A tyrosine on one strand of the DUF3108 domain-containing protein from Photobacterium offers a binder both an aromatic face and a hydroxyl for hydrogen bonding. It belongs to a largely hydrophobic site built from strands and bordered by loops. The starting design, a 65-residue minibinder, lays its second helix and C-terminal residue into this site, while its first helix meets the edge.

Target sequence: MKSVYLTITAILMSFSSLLPATELPKKYHQCKKILTYNVFFHGVKIGTFERQINWQNNNVNVYTYSNIDVLVTKSSLKQHSSYKWSSEKNSFISLSFDRDVKGLISGKFTAKFSDNASKSSVDSNGKIMTFSDDSMPLLDADALASQMRLNVINGEKKFDFLLQDADEVNHYYFEVKGQETINTNFGKLKTIRVEQTRKSDRKLYLWFAPDLDYQLVLGTYKRKILDLKTTLNSKKVVCPPVKVVSNPFIPQAQ

Starting binder sequence: MTSFLSDEDVIDELSKIKTALKKFKEAKKGGNGGKMSPEEKKEIKKALKLLKAILREIFFFILMF

Backbone model:
Amino acid sequence: MKSVYLTITAILMSFSSLLPATELPKKYHQCKKILTYNVFFHGVKIGTFERQINWQNNNVNVYTYSNIDVLVTKSSLKQHSSYKWSSEKNSFISLSFDRDVKGLISGKFTAKFSDNASKSSVDSNGKIMTFSDDSMPLLDADALASQMRLNVINGEKKFDFLLQDADEVNHYYFEVKGQETINTNFGKLKTIRVEQTRKSDRKLYLWFAPDLDYQLVLGTYKRKILDLKTTLNSKKVVCPPVKVVSNPFIPQAQ
Amino acid sequence: MTSFLSDEDVIDELSKIKTALKKFKEAKKGGNGGKMSPEEKKEIKKALKLLKAILREIFFFILMF
């Protein structure tokens, strides 16, 4: 009789000790953000882009607008991503993505993700293709950017992603390689430098600033004749009002 | 790194691209595309191909933000 209770108790304790916390960290706020960036090609400003991040519960909608004028050739981009936070998967999960590029290179693609982003269907200029992966979520570009920022907030040093593009899925690897103080439009900021790895033909560096909401504040990309730099120009954060708890058994903060 | 050009080589390549694009815009404006030499057409085609590659890489880089 007594041995049965001990067995049941041990099983319950084992199960509770194996369940990890899956909530977003407090440093990952769910406020609306409007970010603007300047883009430079060989030190010459060639354009800007704006990223608008909107939360509703665990769902995120990101809108991106860009105008680029390089070598006297104008291009524009409009982009929309929808993804969600999944506490069960402890990750962002892409739902849908669309991009419309106008100019010398023009095209439109739409991706729909299913089965917790293990599958996708892509319509690229009317051509339908499907993709799948059994090991990692397929991420749209904006979900990938948000996941990388989360990984940096969590202090992860190595991370990798599957990026869903119009005609392929690419596996990209990144590592935290240093920390330095840099001059920005927001003053001197301590930063965490993330570098793409396993690609010997390019140098892609990204700097995240913990004291500026872990925001990506600088990026550089060199490959062949490319010398690209992007800097954070402005950041606007709109948080919802502070919630008041009306539970008589819980003291209210003063 | 073996895949990076010197500053002088980069300036030279960018200047060639700009020159070819200027010729292309001038020929298109005057409707004289059929009167360009085979060498000029080849230069313009190469410049347009390189510019398309540059634009693809710019939009790839923007994805990281």
């Amino acid at each position: 009789m007594k041995s049965v209770y001990l067995t049941i108790t041990a099983i319950l304790m084992s199960f509770s000790s194996l369940l990890p916390a899956t909530e977003l960290p407090k440093k990952y706020h769910q406020c609306k953000k409007i970010l603007t960036y300047n883009v430079f090609f060989h030190g010459v400003k060639i354009g800007t882009f704006e990223r608008q991040i909107n939360w509703q519960n665990n769902n995120v909608n990101v809108y991106t607008y860009s105008n680029i004028d390089v070598l006297v050739t104008k291009s524009s981009l409009k982009q929309h991503s929808s993804y969600k936070w999944s506490s069960e998967k402890n990750s962002f999960i892409s739902l849908s993505f669309d991009r419309d590029v106008k100019g010398l290179i023009s095209g439109k693609f739409t991706a729909k993700f299913s089965d917790n982003a293990s599958k996708s269907s892509v319509d690229s200029n009317g051509k339908i293709m499907t993709f799948s992966d059994d090991s990692m979520p397929l991420l749209d570009a904006d979900a990938l950017a948000s996941q990388m920022r989360l990984n940096v907030i969590n202090g992860e040093k190595k991370f990798d992603f599957l990026l869903q593009d119009a005609d392929e899925v690419n596996h990209y690897y990144f590592e935290v390689k240093g920390q330095e103080t840099i001059n920005t439009n927001f003053g001197k900021l301590k930063t965490i430098r993330v570098e793409q790895t396993r690609k010997s033909d390019r140098k892609l560096y990204l700097w995240f600033a913990p004291d500026l909401d872990y925001q990506l504040v600088l990026g550089t990309y060199k490959r062949k004749i490319l010398d690209l730099k992007t800097t954070l120009n402005s950041k606007k954060v709109v948080c919802p009002p502070v919630k008041v708890v009306s539970n008589p058994f819980i003291p209210q903060a003063q | 790194m073996t895949s990076f050009l010197s500053d002088e080589d980069v300036i030279d390549e960018l200047s060639k691209i700009k020159t070819a694009l200027k010729k292309f815009k001038e020929a298109k404006k005057g409707g004289n595309g059929g009167k360009m030499s085979p060498e000029e057409k080849k230069e313009i085609k190469k410049a347009l191909k390189l510019l398309k590659a540059i634009l693809r890489e710019i939009f790839f880089f923007i994805l990281m933000f």

All structures and outcomes here come from computational prediction, and none has been confirmed by experiment. Each trial edits the best design so far, called the template.

## Trial 1: S6D

Binder S6 lies in the N-terminal loop and has no lasting contact with the target. With aspartate there, predicted binding is essentially unchanged. D6 also stays clear of the target, so the added charge probably has nothing to act on. The edit is not kept.

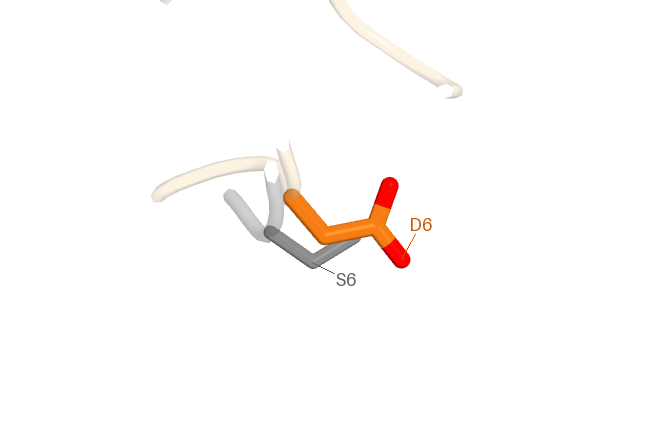
S6D, with the old side chain in gray and the new in orange; target residues, blue in close-ups, are too distant to appear. These views use one predicted model apiece and draw its polar contacts as dashes; the text counts only contacts that most of the models share.

## Trial 2: F4V

In the same loop, binder F4 only grazes target R223 and K224. Valine is predicted to bind about equally well, and the template stands. V4 makes no steady contact, which suggests that the ring contributes little.

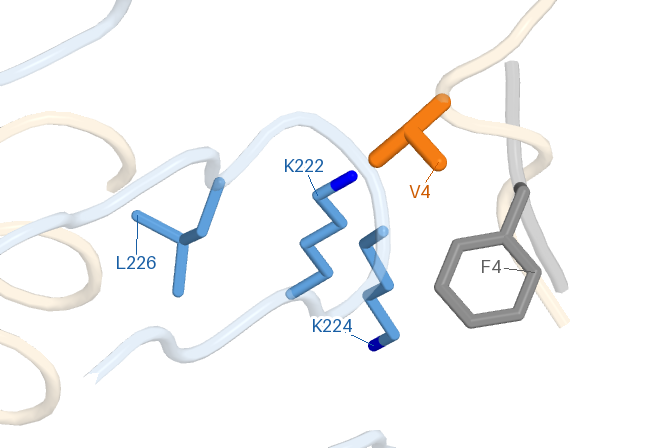
F4V near target K222, K224 and L226, with the old binder superposed on the new pose.

## Trial 3: L5P/E57N

Binder L5 rests on target I225. E57, in the second helix, lies against target Y221 and L226, hydrogen-bonds to Y221 and forms a salt bridge with R223. The pair leaves the predicted stability of the complex about the same and is set aside. P5 still meets I225, while N57 keeps the Y221 and L226 contacts and hydrogen-bonds to R223. A neutral amide apparently can stand in for the charged group.

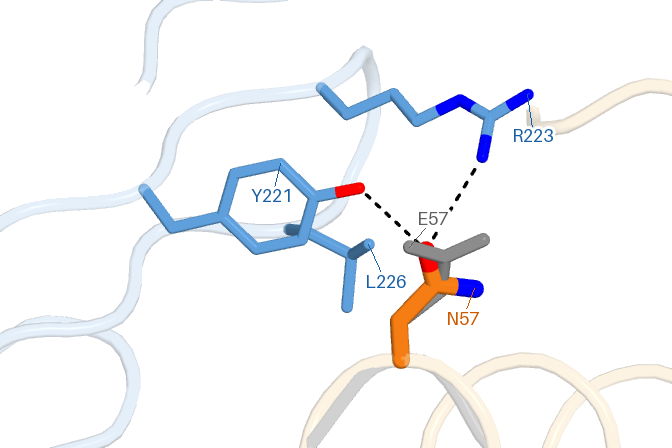
E57N beside target Y221, R223 and L226.

## Trial 4: L63I

Binder L63, near the end of the second helix, touches target R99 and A141. Isoleucine makes no appreciable difference to predicted binding, so leucine stays. I63 reaches the same partners, as might be expected of an isomer, although neighbouring binder M64 loses contact with target L204.

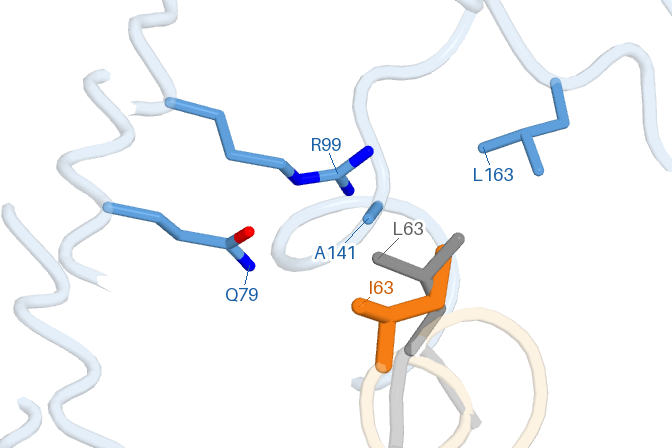
L63I among target Q79, R99, A141 and L163.

## Trial 5: F4Y

This edit adds a hydroxyl to binder F4, the ring that brushes target R223 and K224. The design is predicted to bind much like the template, which is retained. Y4 skims target K203 instead, and seems too loosely engaged to matter.

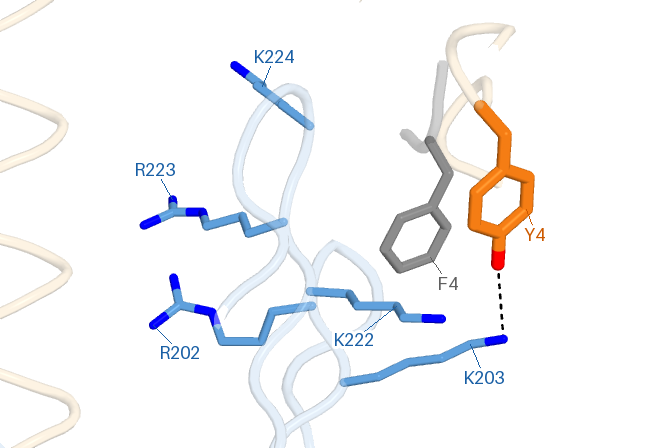
F4Y with target R202, K203, K222, R223 and K224.

## Trial 6: L14N/F60I

Binder L14, in the first helix, contacts target F41, while F60, in the second, lies against Y172 and Y221. Together the edits are predicted to destabilize the complex severely, and both are dropped.

N14 touches target L71 instead, and I60 finds no steady partner. Elsewhere, binder K25 loses its hydrogen bond to the target V72 backbone, and packing lapses between binder L48 and target L104 and between binder E57 and target Y221. Isoleucine probably lacks the reach and flat face that suit the tyrosines, and asparagine is a poor match for a phenyl ring. Either edit could account for much of the loss.

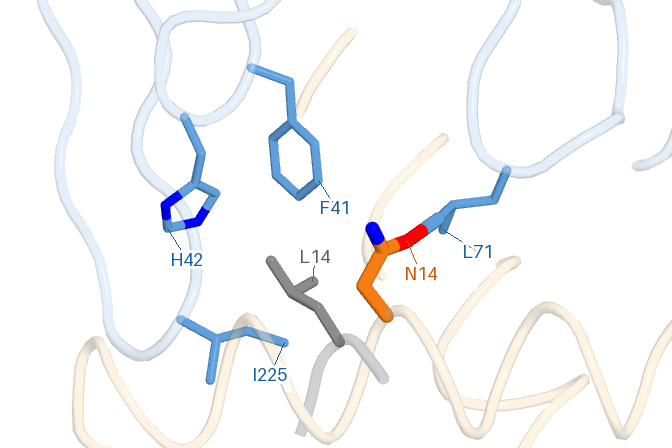
L14N near target F41, H42, L71 and I225.

## Trial 7: L21V

Binder L21, in the first helix, makes only glancing contact with target L71 and T73. The valine variant is predicted to bind better and becomes the template. V21 settles against target V72, and binder K22 joins it there, while binder V10 leaves target H42 and binder L48 and K52 leave L104. The shorter, branched side chain may let the helix sit more snugly on this loop, outweighing the contacts given up.

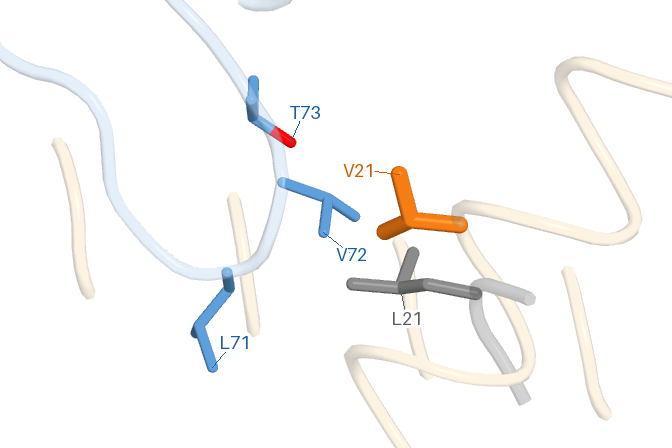
L21V beside target L71, V72 and T73.

## Trial 8: V21A/R56F

Binder V21 now rests on target V72, and R56, in the second helix, has no steady contact in this template. The double edit is predicted to bind worse and is discarded.

A21 scarcely reaches target L71 and V72, and F56 only brushes I105. Binder K52 and L55 gain contacts around target L104, but L14 and K18 lose target L71, and K25 loses its hydrogen bond to V72. Alanine may be too small to seat the first helix, although R56F could share the blame.

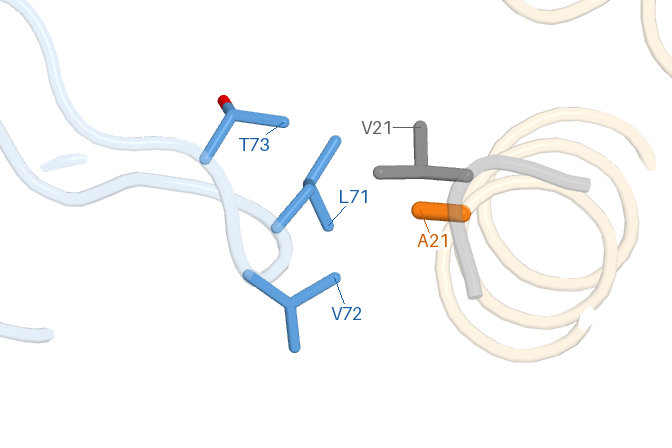
V21A beside target L71, V72 and T73.

## Trial 9: F60W/L63N

Binder F60 lies against target Y172 and Y221, and L63 touches A141. These edits are predicted to stabilize the complex, and both join V21 in the template.

W60 keeps the tyrosine contacts, extends to target L204 and hydrogen-bonds to Y172. N63 stays on A141 and adds a hydrogen bond to target Q79. Binder L5 gains target I225, and K52 and L55 gain L104, while M64 loses F174. The broad indole, with its NH donor, plausibly suits a surface that is both aromatic and polar, but its share of the gain cannot be separated from that of N63.

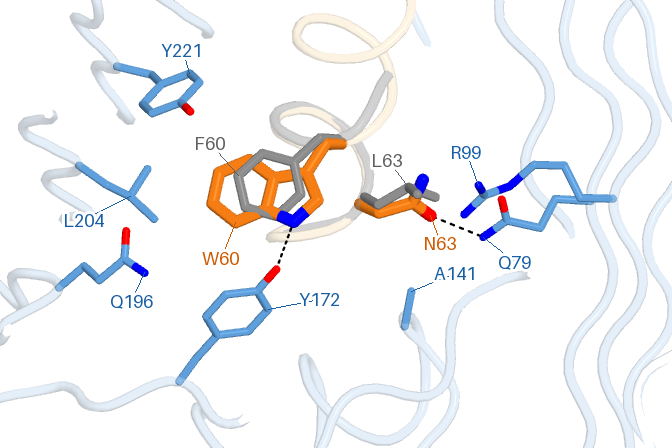
F60W/L63N among target Q79, A141, Y172, L204 and Y221.

## Trial 10: V21P/F61Q

Binder V21 contacts target V72, while F61, in the second helix, spreads over L204, G219 to Y221 and L228 to T230. Predicted binding is far worse, and the template is unchanged.

P21 has no lasting contact, binder K25 loses its bond to target V72, and Q61 retains only Y221 and L228. Gains elsewhere, including a hydrogen bond from binder N63 to target R99, do not compensate. Proline may distort the first helix, and glutamine probably covers the strands less well than a ring does. The trial does not distinguish these causes.

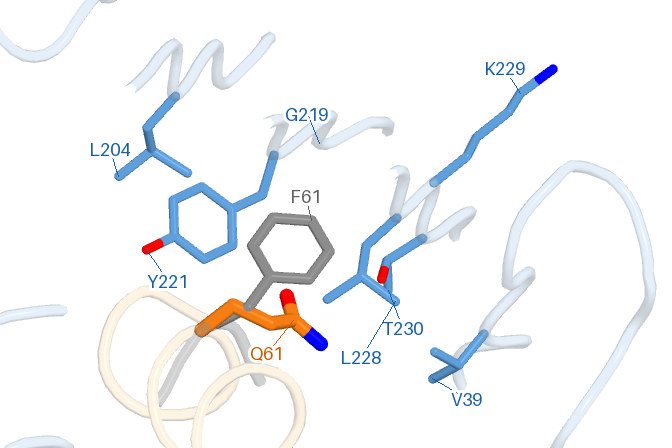
F61Q over target L204, G219, Y221, L228 and T230.

## Trial 11: I58Y/F65Y

Binder I58, in the second helix, touches target I68 and L228. Terminal F65 nestles among target Y37, F49, L206, L216, L218, G219 and T230, its backbone hydrogen-bonded to R51. The two tyrosines are predicted to destabilize the complex greatly, and neither is kept.

Y58 meets target V39 and I68 and hydrogen-bonds to S66, but leaves L228. Y65 forms hydrogen bonds to T230 and the G219 backbone, but leaves L206 and L218. The new bonds probably fail to repay the cost of burying hydroxyls and disturbing a close hydrophobic fit, at one position or both.

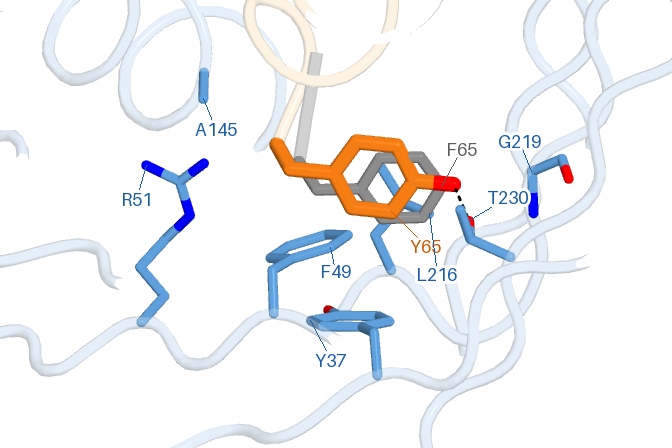
F65Y among target Y37, F49, R51, L216, G219 and T230.

## Trial 12: S6D

Binder S6 still has no steady target partner in the current template. Aspartate again leaves predicted binding about level and is not adopted. D6 makes no contact either, consistent with a position outside the interface.

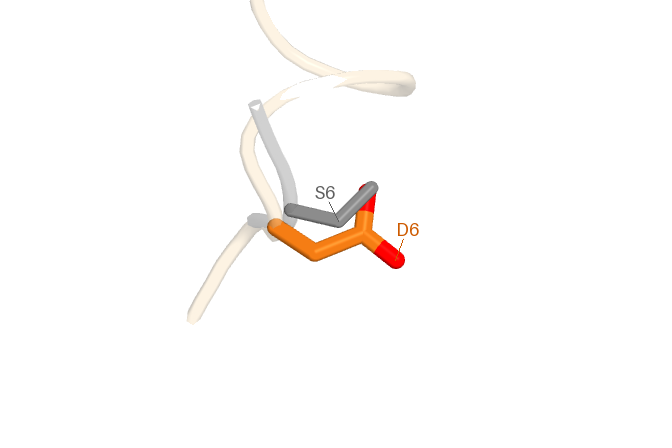
S6D, with no target residue near enough to be drawn.

## Trial 13: K18E/E57N

Binder K18, in the first helix, leans on target V72, and E57 engages Y221, L226 and R223. The variant is predicted to bind neither better nor worse, so the template stays. E18 still touches V72, suggesting that this contact relies on the side chain's carbons more than its charge. N57 keeps its contacts with Y221 and L226 but has none with R223, so the salt bridge again looks dispensable.

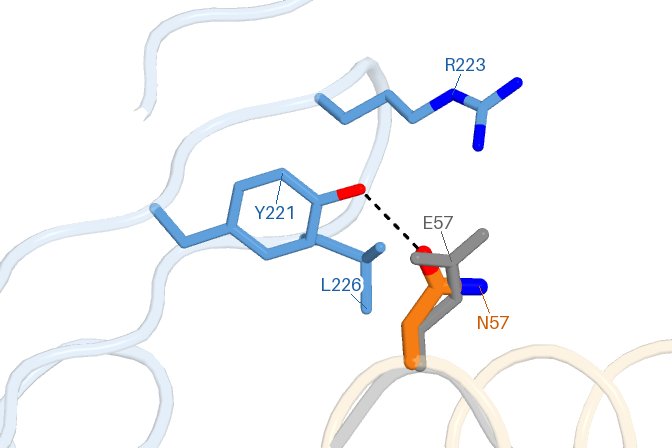
E57N with target Y221, R223 and L226.

## Trial 14: F61Y/N63D

Binder F61 covers the strands around target Y221 and L228, while N63 touches A141 and hydrogen-bonds to Q79. The complex is predicted to be about as stable as before, and the edits are not carried forward.

Y61 preserves most of the ring's packing and adds hydrogen bonds to target G219 and T230. D63 trades the Q79 bond for a salt bridge with R99. Binder L5, I54 and E57 each lose some packing, so gains and losses may roughly cancel.

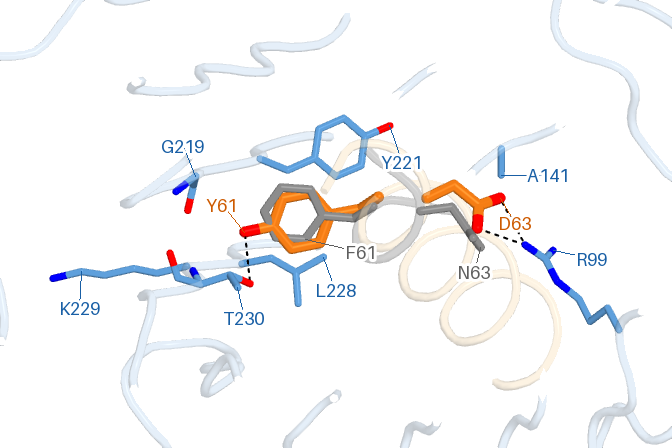
F61Y/N63D with target R99, A141, G219, Y221, L228 and T230.

## Trial 15: T2P

Binder T2, near the start of the chain, has no persistent target contact. Proline is neutral for predicted binding and is not retained. P2 is equally unengaged, and this loop probably tolerates the stiffer backbone.

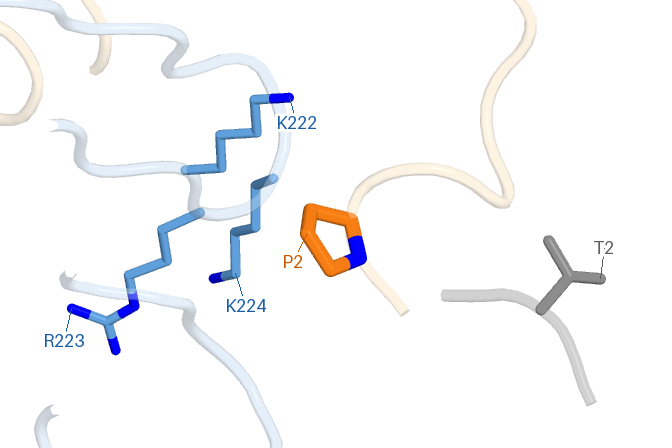
T2P near target K222, R223 and K224, with the old binder superposed on the new pose.

## Trial 16: F4V

In this template, binder F4 makes no steady contact with the target. With valine, the design is predicted to bind about the same, and phenylalanine remains. V4 also lacks a partner, which likely explains the indifference.

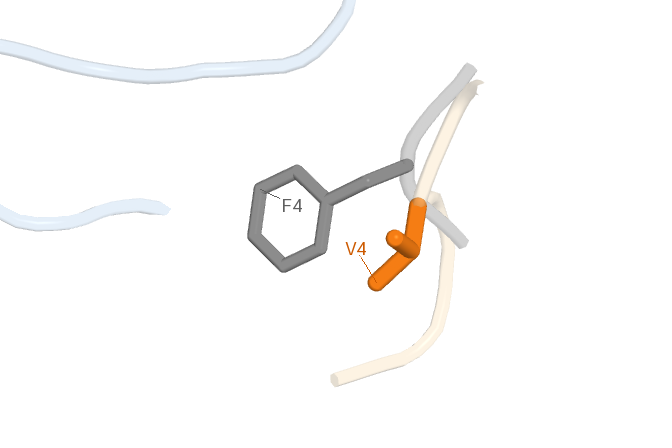
F4V, with no target residue close enough to show.

## The resulting design

The best design overall is the template from trial 9. It carries L21V/F60W/L63N and is predicted to bind better than the starting design, with a confidently modelled interface.

Final binder sequence: MTSFLSDEDVIDELSKIKTAVKKFKEAKKGGNGGKMSPEEKKEIKKALKLLKAILREIFWFINMF

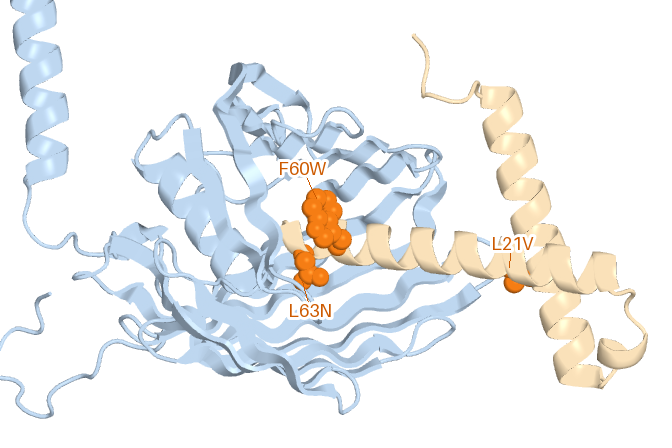
The whole final complex, with the target in pale blue, the binder in pale orange and the side chains of L21V/F60W/L63N as orange spheres.

## What the target wants

The predictions favor a hydrophobic C-terminal segment, in which binder I54, I58, F59, F61, I62, M64 and F65 cover the target's strands. Position 60 appears to need an aromatic ring against target Y172 and Y221, with tryptophan doing best when paired with asparagine at 63. Position 61 accepts phenylalanine or, alongside D63, tyrosine. On the first helix, valine is the favored residue at 21, facing target V72. Binder positions 57 and 63 tolerate an amide or an acid, and the N-terminal edits tried make little difference.

The changes to avoid are inferred from paired edits: losing the ring at 60 or 61, placing asparagine at 14, putting alanine or proline at 21, and introducing tyrosine at 58 and 65. On this target, the predictions favor added hydrogen bonds only where the hydrophobic fit is preserved.